The target is a bacterial glutaredoxin domain-containing protein: MQNVTIYSTPICHFYQMAKEFFKAKNITYTEHDVASDLEKRKEMIEKSGQMSVPVILIGDELTVGFNRPKIAKMLGL

The starting binder is an antibody Fv: VH: QVQLVQSGAEVKKPGASVKVSCKASGYTFTDYGIHWVRQAPGQGLEWMGYINPKYGWKNYHQNFKDRVTMTRDTSISTAYMELSRLRSDDTAVYYCARAGVKDDVPTFPVPWGQGTTVTVSS VL: DIVMSQSPSSLSASVGDRVTITCKSSQSLSHGFLGDNALAWYQQKPGKSPKLLIYWADELVSGVPDRFSGSGSGTDFTLTISSLQPEDFATYYCQQLFFPNTFGQGTKLEIK

Predicted complex (target, then binder):
Amino acid sequence: MQNVTIYSTPICHFYQMAKEFFKAKNITYTEHDVASDLEKRKEMIEKSGQMSVPVILIGDELTVGFNRPKIAKMLGL
Amino acid sequence: QVQLVQSGAEVKKPGASVKVSCKASGYTFTDYGIHWVRQAPGQGLEWMGYINPKYGWKNYHQNFKDRVTMTRDTSISTAYMELSRLRSDDTAVYYCARAGVKDDVPTFPVPWGQGTTVTVSS
Amino acid sequence: DIVMSQSPSSLSASVGDRVTITCKSSQSLSHGFLGDNALAWYQQKPGKSPKLLIYWADELVSGVPDRFSGSGSGTDFTLTISSLQPEDFATYYCQQLFFPNTFGQGTKLEIK
């Protein structure tokens, strides 16, 4: 339904929490490892204007970090 | 030459809103993000947020998220910052700044606009 | 938020002096991307907008005099002016680029 994209690193705690939440809610998502993929790192920074991970795009909305109530609202849950 | 030219000074009463414009020239407007930063008299710099002009994605500091709206009009290469429910402690110089050179992909603000003084007085 | 603490708050020095300004972050700035330090230094003169001097902690912006240099990593960062010039009178700020972006409180450099 909505496109969900995550930019993060493998060791990011918030990233692991986001994956667990999306899996529990049966949300499909595209993930990008910005530690190993320089072009996706540049893309994340251009889109969000900052270097923190995770950056989560849900449709036309962007959020930094994993705020569970906010992300549930963005997904219409 | 890359330039960001901001709208003129504003005087507002508490409770009002202000909308500051930032017109870009000398580069492709949609290729670089825009930061908004303010500076109260005699104080340091306070980051307010960021807008990606190509897609319109925004990223606000929590202190402003309920009162700030950042927009852009790509047809005239102009970014806007609107701050509502103004208080006297919103008196500051408001800056726009371009997010770095695209090929370097640092998001550090360079160059900066000349600043827009907003005075909020009762 | 990551707190950026600058030291000293103000400083008086003479033309030709070596000046050192420090910036300490409440969290490591190297965690983002394999050791990159998301730290910049700015110069601001009275009545003017800030000017970027240094990015990635130690990269000098093209056109900035090479008497300016940056160093440090993790949480402790330094801006050095090797031979102070009259035009270097200004306030200097550090900035970190994680979310939300934050600046240090500034260091006012006065020339004796």

The site centers on target residues Arg41 to Ser52, where a helix runs into a loop carrying Met51, and extends to strand residues Leu57, Leu62 and Val64. Binder residues are marked VH or VL and numbered sequentially along each chain. All structures and effects here are computed predictions and may not match real binding. Each design is built on the best one so far, the incumbent.

The predicted effect of VH Val105→Phe with VL Trp56→Val on binding, judged against the starting design, is neutral. VL Val56 loses the tryptophan's contact with target Met51, while VH residue 105 leaves target Lys42 and Ile45 to lie against that methionine, joined by VH Thr107 and Phe108. The new packing may simply offset the old, and neither substitution is kept.

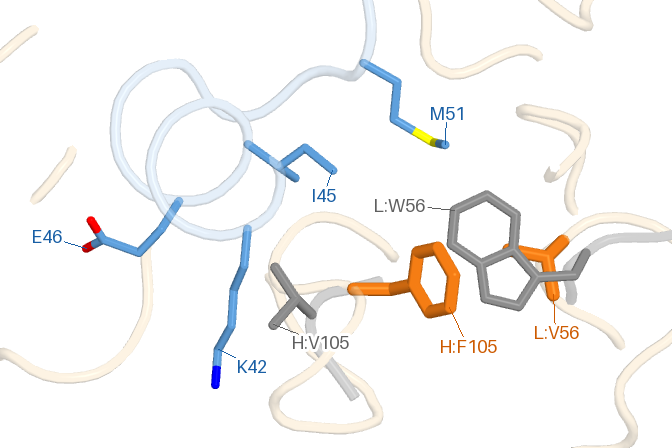
VH Val105→Phe and VL Trp56→Val, with old side chains in gray, new ones in orange, and target Lys42, Ile45, Glu46 and Met51 in blue. Each close-up shows one of several predicted models, with close polar atoms joined by dashes; some don't hold up in repeat predictions, and the text doesn't count them.

As a variant of the incumbent, VH Tyr50→Lys with VL Phe33→Ser is predicted to be a far weaker binder. VH Tyr50 hydrogen-bonds to the backbone of target Glu46 and covers Ser48 and Gly49, whereas VL Phe33 only grazes target Arg41. The tyrosine looks like the greater loss, but the variant cannot be placed reliably and the two effects cannot be separated.

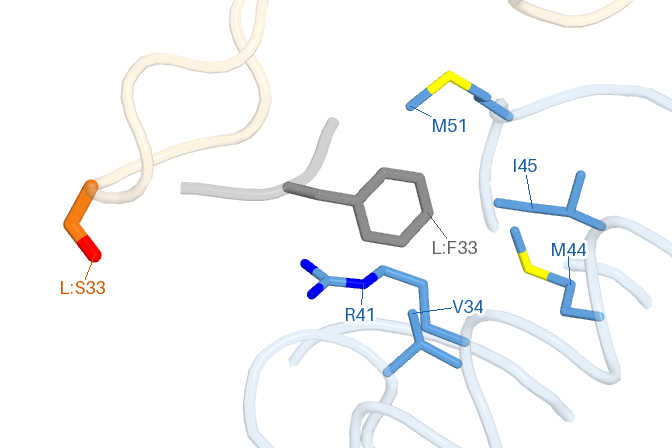
VL Phe33→Ser, overlaid on the incumbent's pose, near target Arg41, Ile45 and Met51.

Introduce VH Gly33→Leu and what you get is a steep decline in predicted binding. The glycine makes no consistent target contact, and the leucine variant has no dependable binding orientation. A bulky side chain may crowd the space where the target's helix ends.

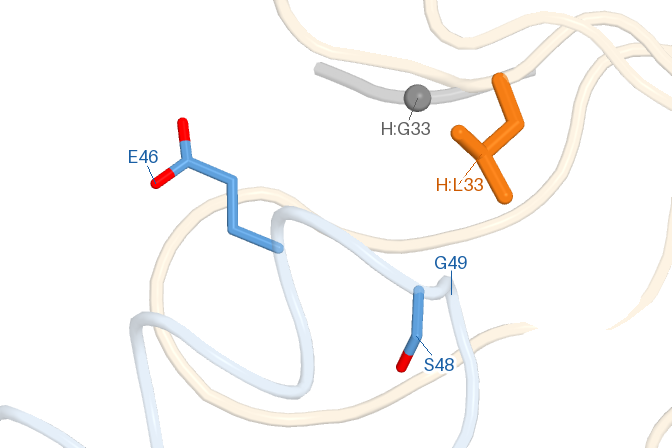
VH Gly33→Leu near target Glu46, Ser48 and Gly49.

What is modeled next is VL Leu97→Thr with VL Phe99→Ser, and it appears to impair binding. VL Thr97 preserves both the backbone hydrogen bond and the packing with target Met51. VL Ser99 still hydrogen-bonds to target Ser52 but lacks the ring that rests on target Gln50 and Val64. That missing surface is a plausible cause, though either substitution could contribute.

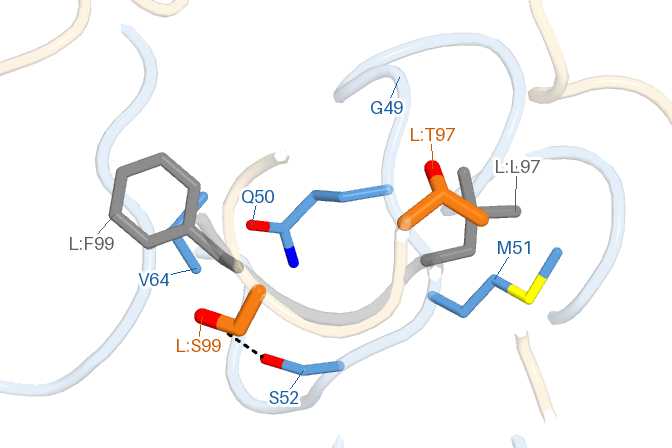
VL Leu97→Thr and Phe99→Ser beside target Gln50, Met51, Ser52 and Val64.

The outcome of VH Lys58→Arg with VH Thr107→Val is a predicted gain in binding. VH residue 58 just brushes target Leu62 either way. At VH 107, threonine hardly reaches target Ile45, while valine packs against it and Gly49. The backbone of VL Phe33 also gains a hydrogen bond to target Arg41. Exchanging a hydroxyl for a methyl beside an isoleucine probably helps, although it is not tested alone. Both substitutions enter the incumbent.

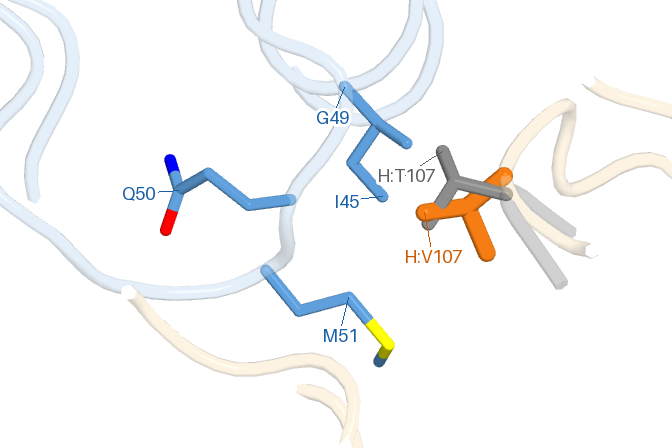
VH Thr107→Val beside target Ile45, Gly49, Gln50 and Met51.

The VH Val101→Thr variant is set against this new incumbent, and its computed binding is inferior. Neither side chain holds a steady contact with the target. Elsewhere, VH Val105 loses target Ile45 and VL Phe33 loses its bond to target Arg41, suggesting an indirect effect on loop shape.

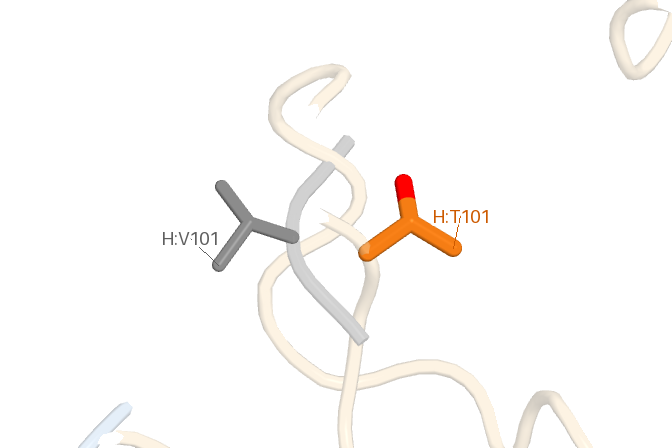
VH Val101→Thr, with the incumbent overlaid on the new pose and no target residue close enough to draw.

The predicted effect of VL His31→Asp on binding is an improvement. The histidine hydrogen-bonds to the backbone of target Met51; the aspartate instead forms a salt bridge with target Arg41. VL Asp36 now pairs with that arginine too, and VL Leu34 meets target Leu38, while VL Phe33 gives up its backbone bond. Placing negative charge around the positive arginine seems to outweigh the lost hydrogen bonds, and this design becomes the incumbent.

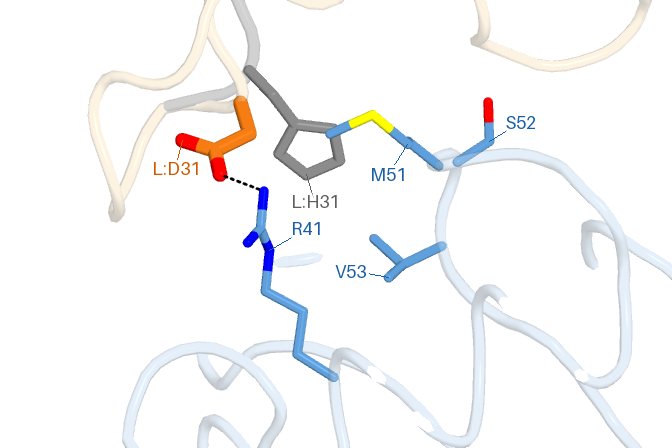
VL His31→Asp with target Arg41, Met51, Ser52 and Val53.

As a variant of that design, VL Asp31→Ile with VL Phe99→Leu is expected to bind far more weakly. No trustworthy complex emerges, so only the old contacts offer clues. Isoleucine cannot form the salt bridge to target Arg41, and leucine may cover target Gln50 and Val64 less well than an aromatic ring.

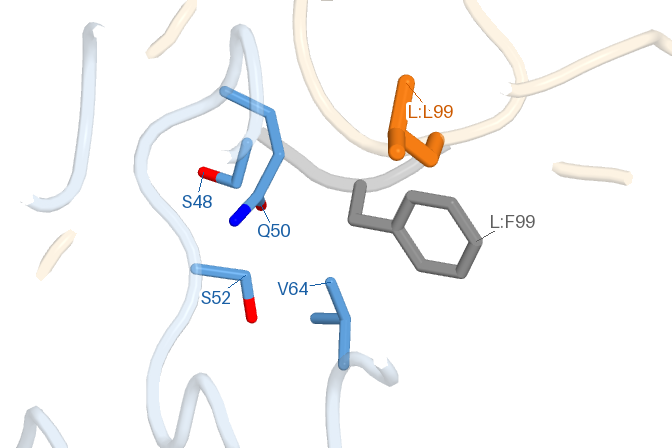
VL Phe99→Leu near target Ser48, Gln50, Ser52 and Val64.

Introduce VH His35→Asn and modeled binding falls sharply. The histidine lies against target Gly49, which the shorter asparagine no longer touches, and added packing between VL Leu97 and target Met51 does not compensate. Because glycine has no side chain, the binder may need the ring to fill this space.

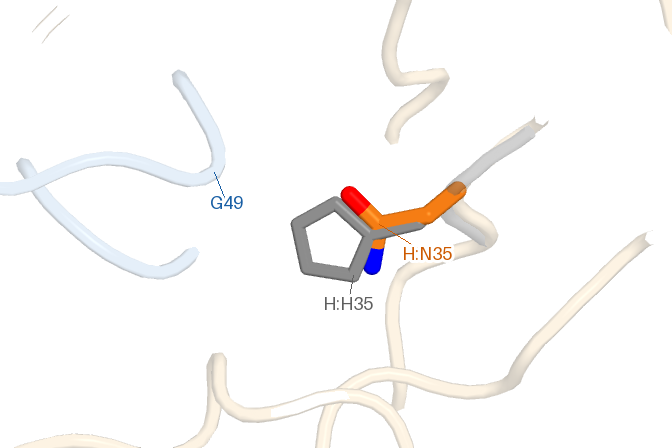
VH His35→Asn beside target Gly49.

What is modeled in this case is VH Asn59→Trp, and it appears to impair binding severely. Tryptophan retains the hydrogen bond to the target's Ser48 backbone and the contact with Leu62, and adds packing against Ser48 and Val64. However, VH His35 loses target Gly49, and VH Asn52 stops packing against target Lys47 and moves its hydrogen bond from the Glu46 backbone to that of Lys47. The large ring seems to gain its contacts by disturbing its neighbors.

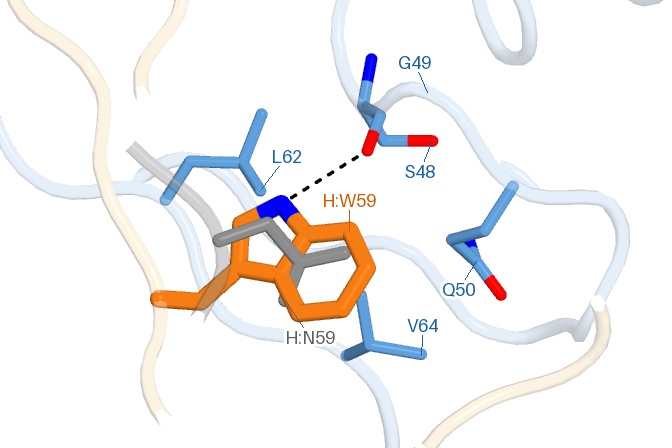
VH Asn59→Trp among target Ser48, Gly49, Leu62 and Val64.

The outcome of VH Tyr50→Ala with VH Val107→Thr is a large predicted loss of binding. The variant's placement is uncertain, but alanine cannot supply the tyrosine's bond to target Glu46, and threonine returns a polar group beside target Ile45. Both designs that remove VH Tyr50 fare badly, although each carries a second substitution.

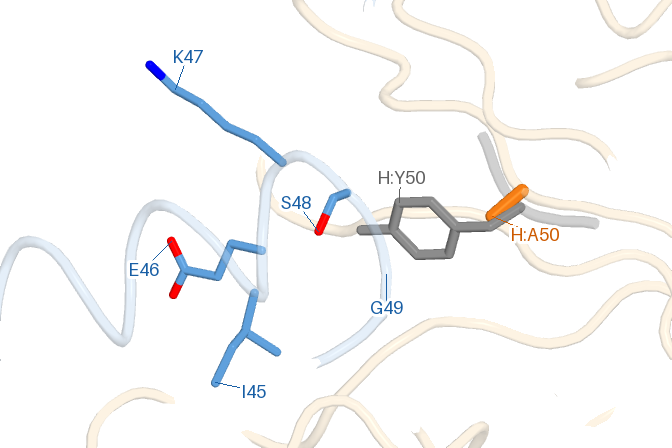
VH Tyr50→Ala beside target Ile45 through Gly49.

Set against the incumbent, VH Val107→Ile is about equal in predicted binding. Isoleucine keeps valine's contact with target Ile45 and also reaches Gly49, Gln50 and Met51. The wider contact brings no clear benefit, perhaps because valine already covers the useful nonpolar surface, and valine stays.

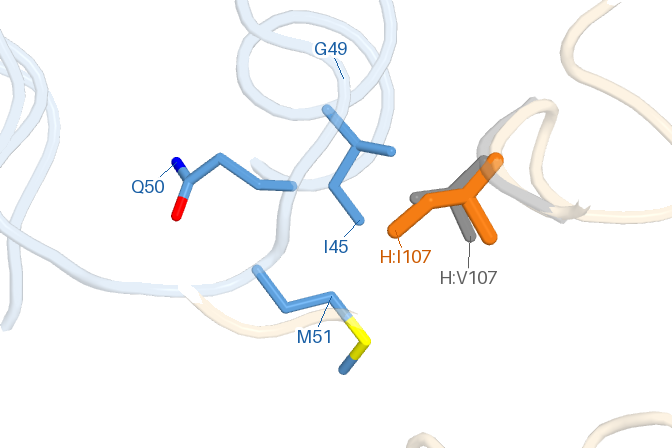
VH Val107→Ile with target Ile45, Gly49, Gln50 and Met51.

The computed effect of VH Asn59→Met on binding is a large reduction. Methionine touches target Ser48, Gln50, Leu62 and Val64 but forfeits the hydrogen bond to the Ser48 backbone. As with tryptophan, VH Asn52 loses its packing against target Lys47. Since tryptophan keeps the bond and also does poorly, excess size is the likelier shared problem.

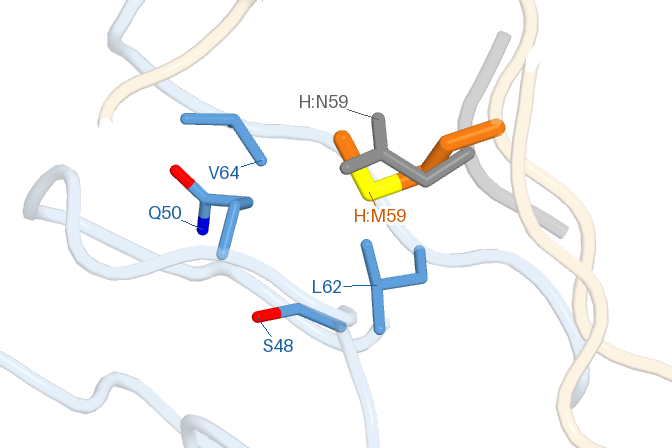
VH Asn59→Met among target Ser48, Gln50, Leu62 and Val64.

As a variant of the incumbent, VH Trp57→Ile is predicted to be a stronger binder. Isoleucine keeps the contacts with target Lys47, Leu57 and Leu62 and drops those with Asp60 and Glu61, while VH Tyr55 settles against target Lys47. A compact aliphatic group may fit the two leucines without pressing on the acidic residues nearby. The substitution is carried forward.

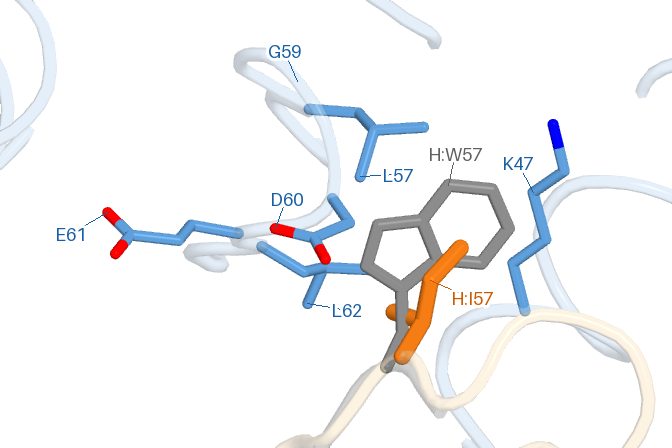
VH Trp57→Ile with target Lys47, Leu57, Asp60, Glu61 and Leu62.

Introduce VH Asp103→Glu and there is no real shift in predicted binding. Aspartate has no lasting target contact, and the longer glutamate only skims target Lys42 and Glu46. A new contact between VL Phe33 and target Ile11 brings no evident gain, so the incumbent stands.

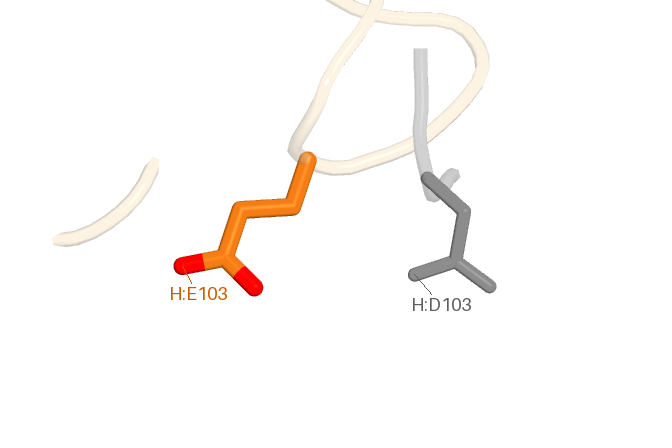
VH Asp103→Glu, with no target residue near enough to be shown.

The best design overall carries VH Trp57→Ile, Lys58→Arg and Thr107→Val together with VL His31→Asp. Its interface is modeled with confidence, and it is predicted to bind far better than the starting design.

Its sequence is: VH: QVQLVQSGAEVKKPGASVKVSCKASGYTFTDYGIHWVRQAPGQGLEWMGYINPKYGIRNYHQNFKDRVTMTRDTSISTAYMELSRLRSDDTAVYYCARAGVKDDVPVFPVPWGQGTTVTVSS VL: DIVMSQSPSSLSASVGDRVTITCKSSQSLSDGFLGDNALAWYQQKPGKSPKLLIYWADELVSGVPDRFSGSGSGTDFTLTISSLQPEDFATYYCQQLFFPNTFGQGTKLEIK

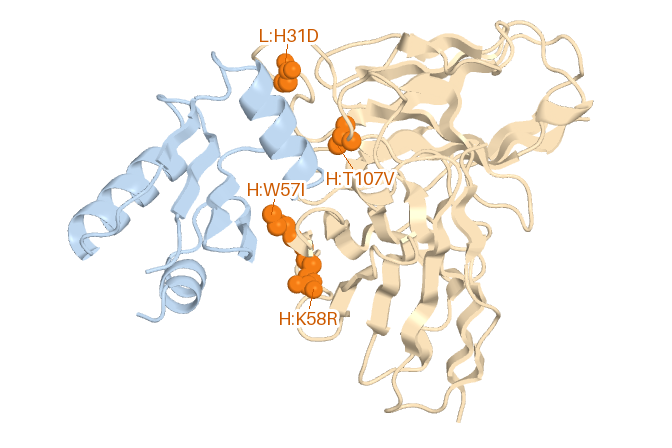
The final complex, with the target in pale blue, the binder in pale orange and the substituted side chains as orange spheres.

Against this target, the predictions favor an acidic side chain at VL 31 facing target Arg41, valine or isoleucine at VH 107 against target Ile45, and a compact hydrophobic residue at VH 57 over target Leu57 and Leu62. At the end of the target's helix, they favor hydrogen bonds to the backbone from VH Tyr50, Asn52 and Asn59, with the ring of VH His35 against target Gly49. Along the adjoining loop, the best model has VL Ala38, Trp56 and Phe98 around target Met51, VL Leu97 bonded to its backbone, and aromatic VL Phe99 over target Gln50 and Val64.

The predictions disfavor added bulk at VH 33 or 59, asparagine at VH 35 and threonine at VH 101. On the less direct evidence of paired substitutions, they also disfavor removing the rings of VH Tyr50 or VL Phe99. Matching local charge and shape appears to count for more here than touching more of the target.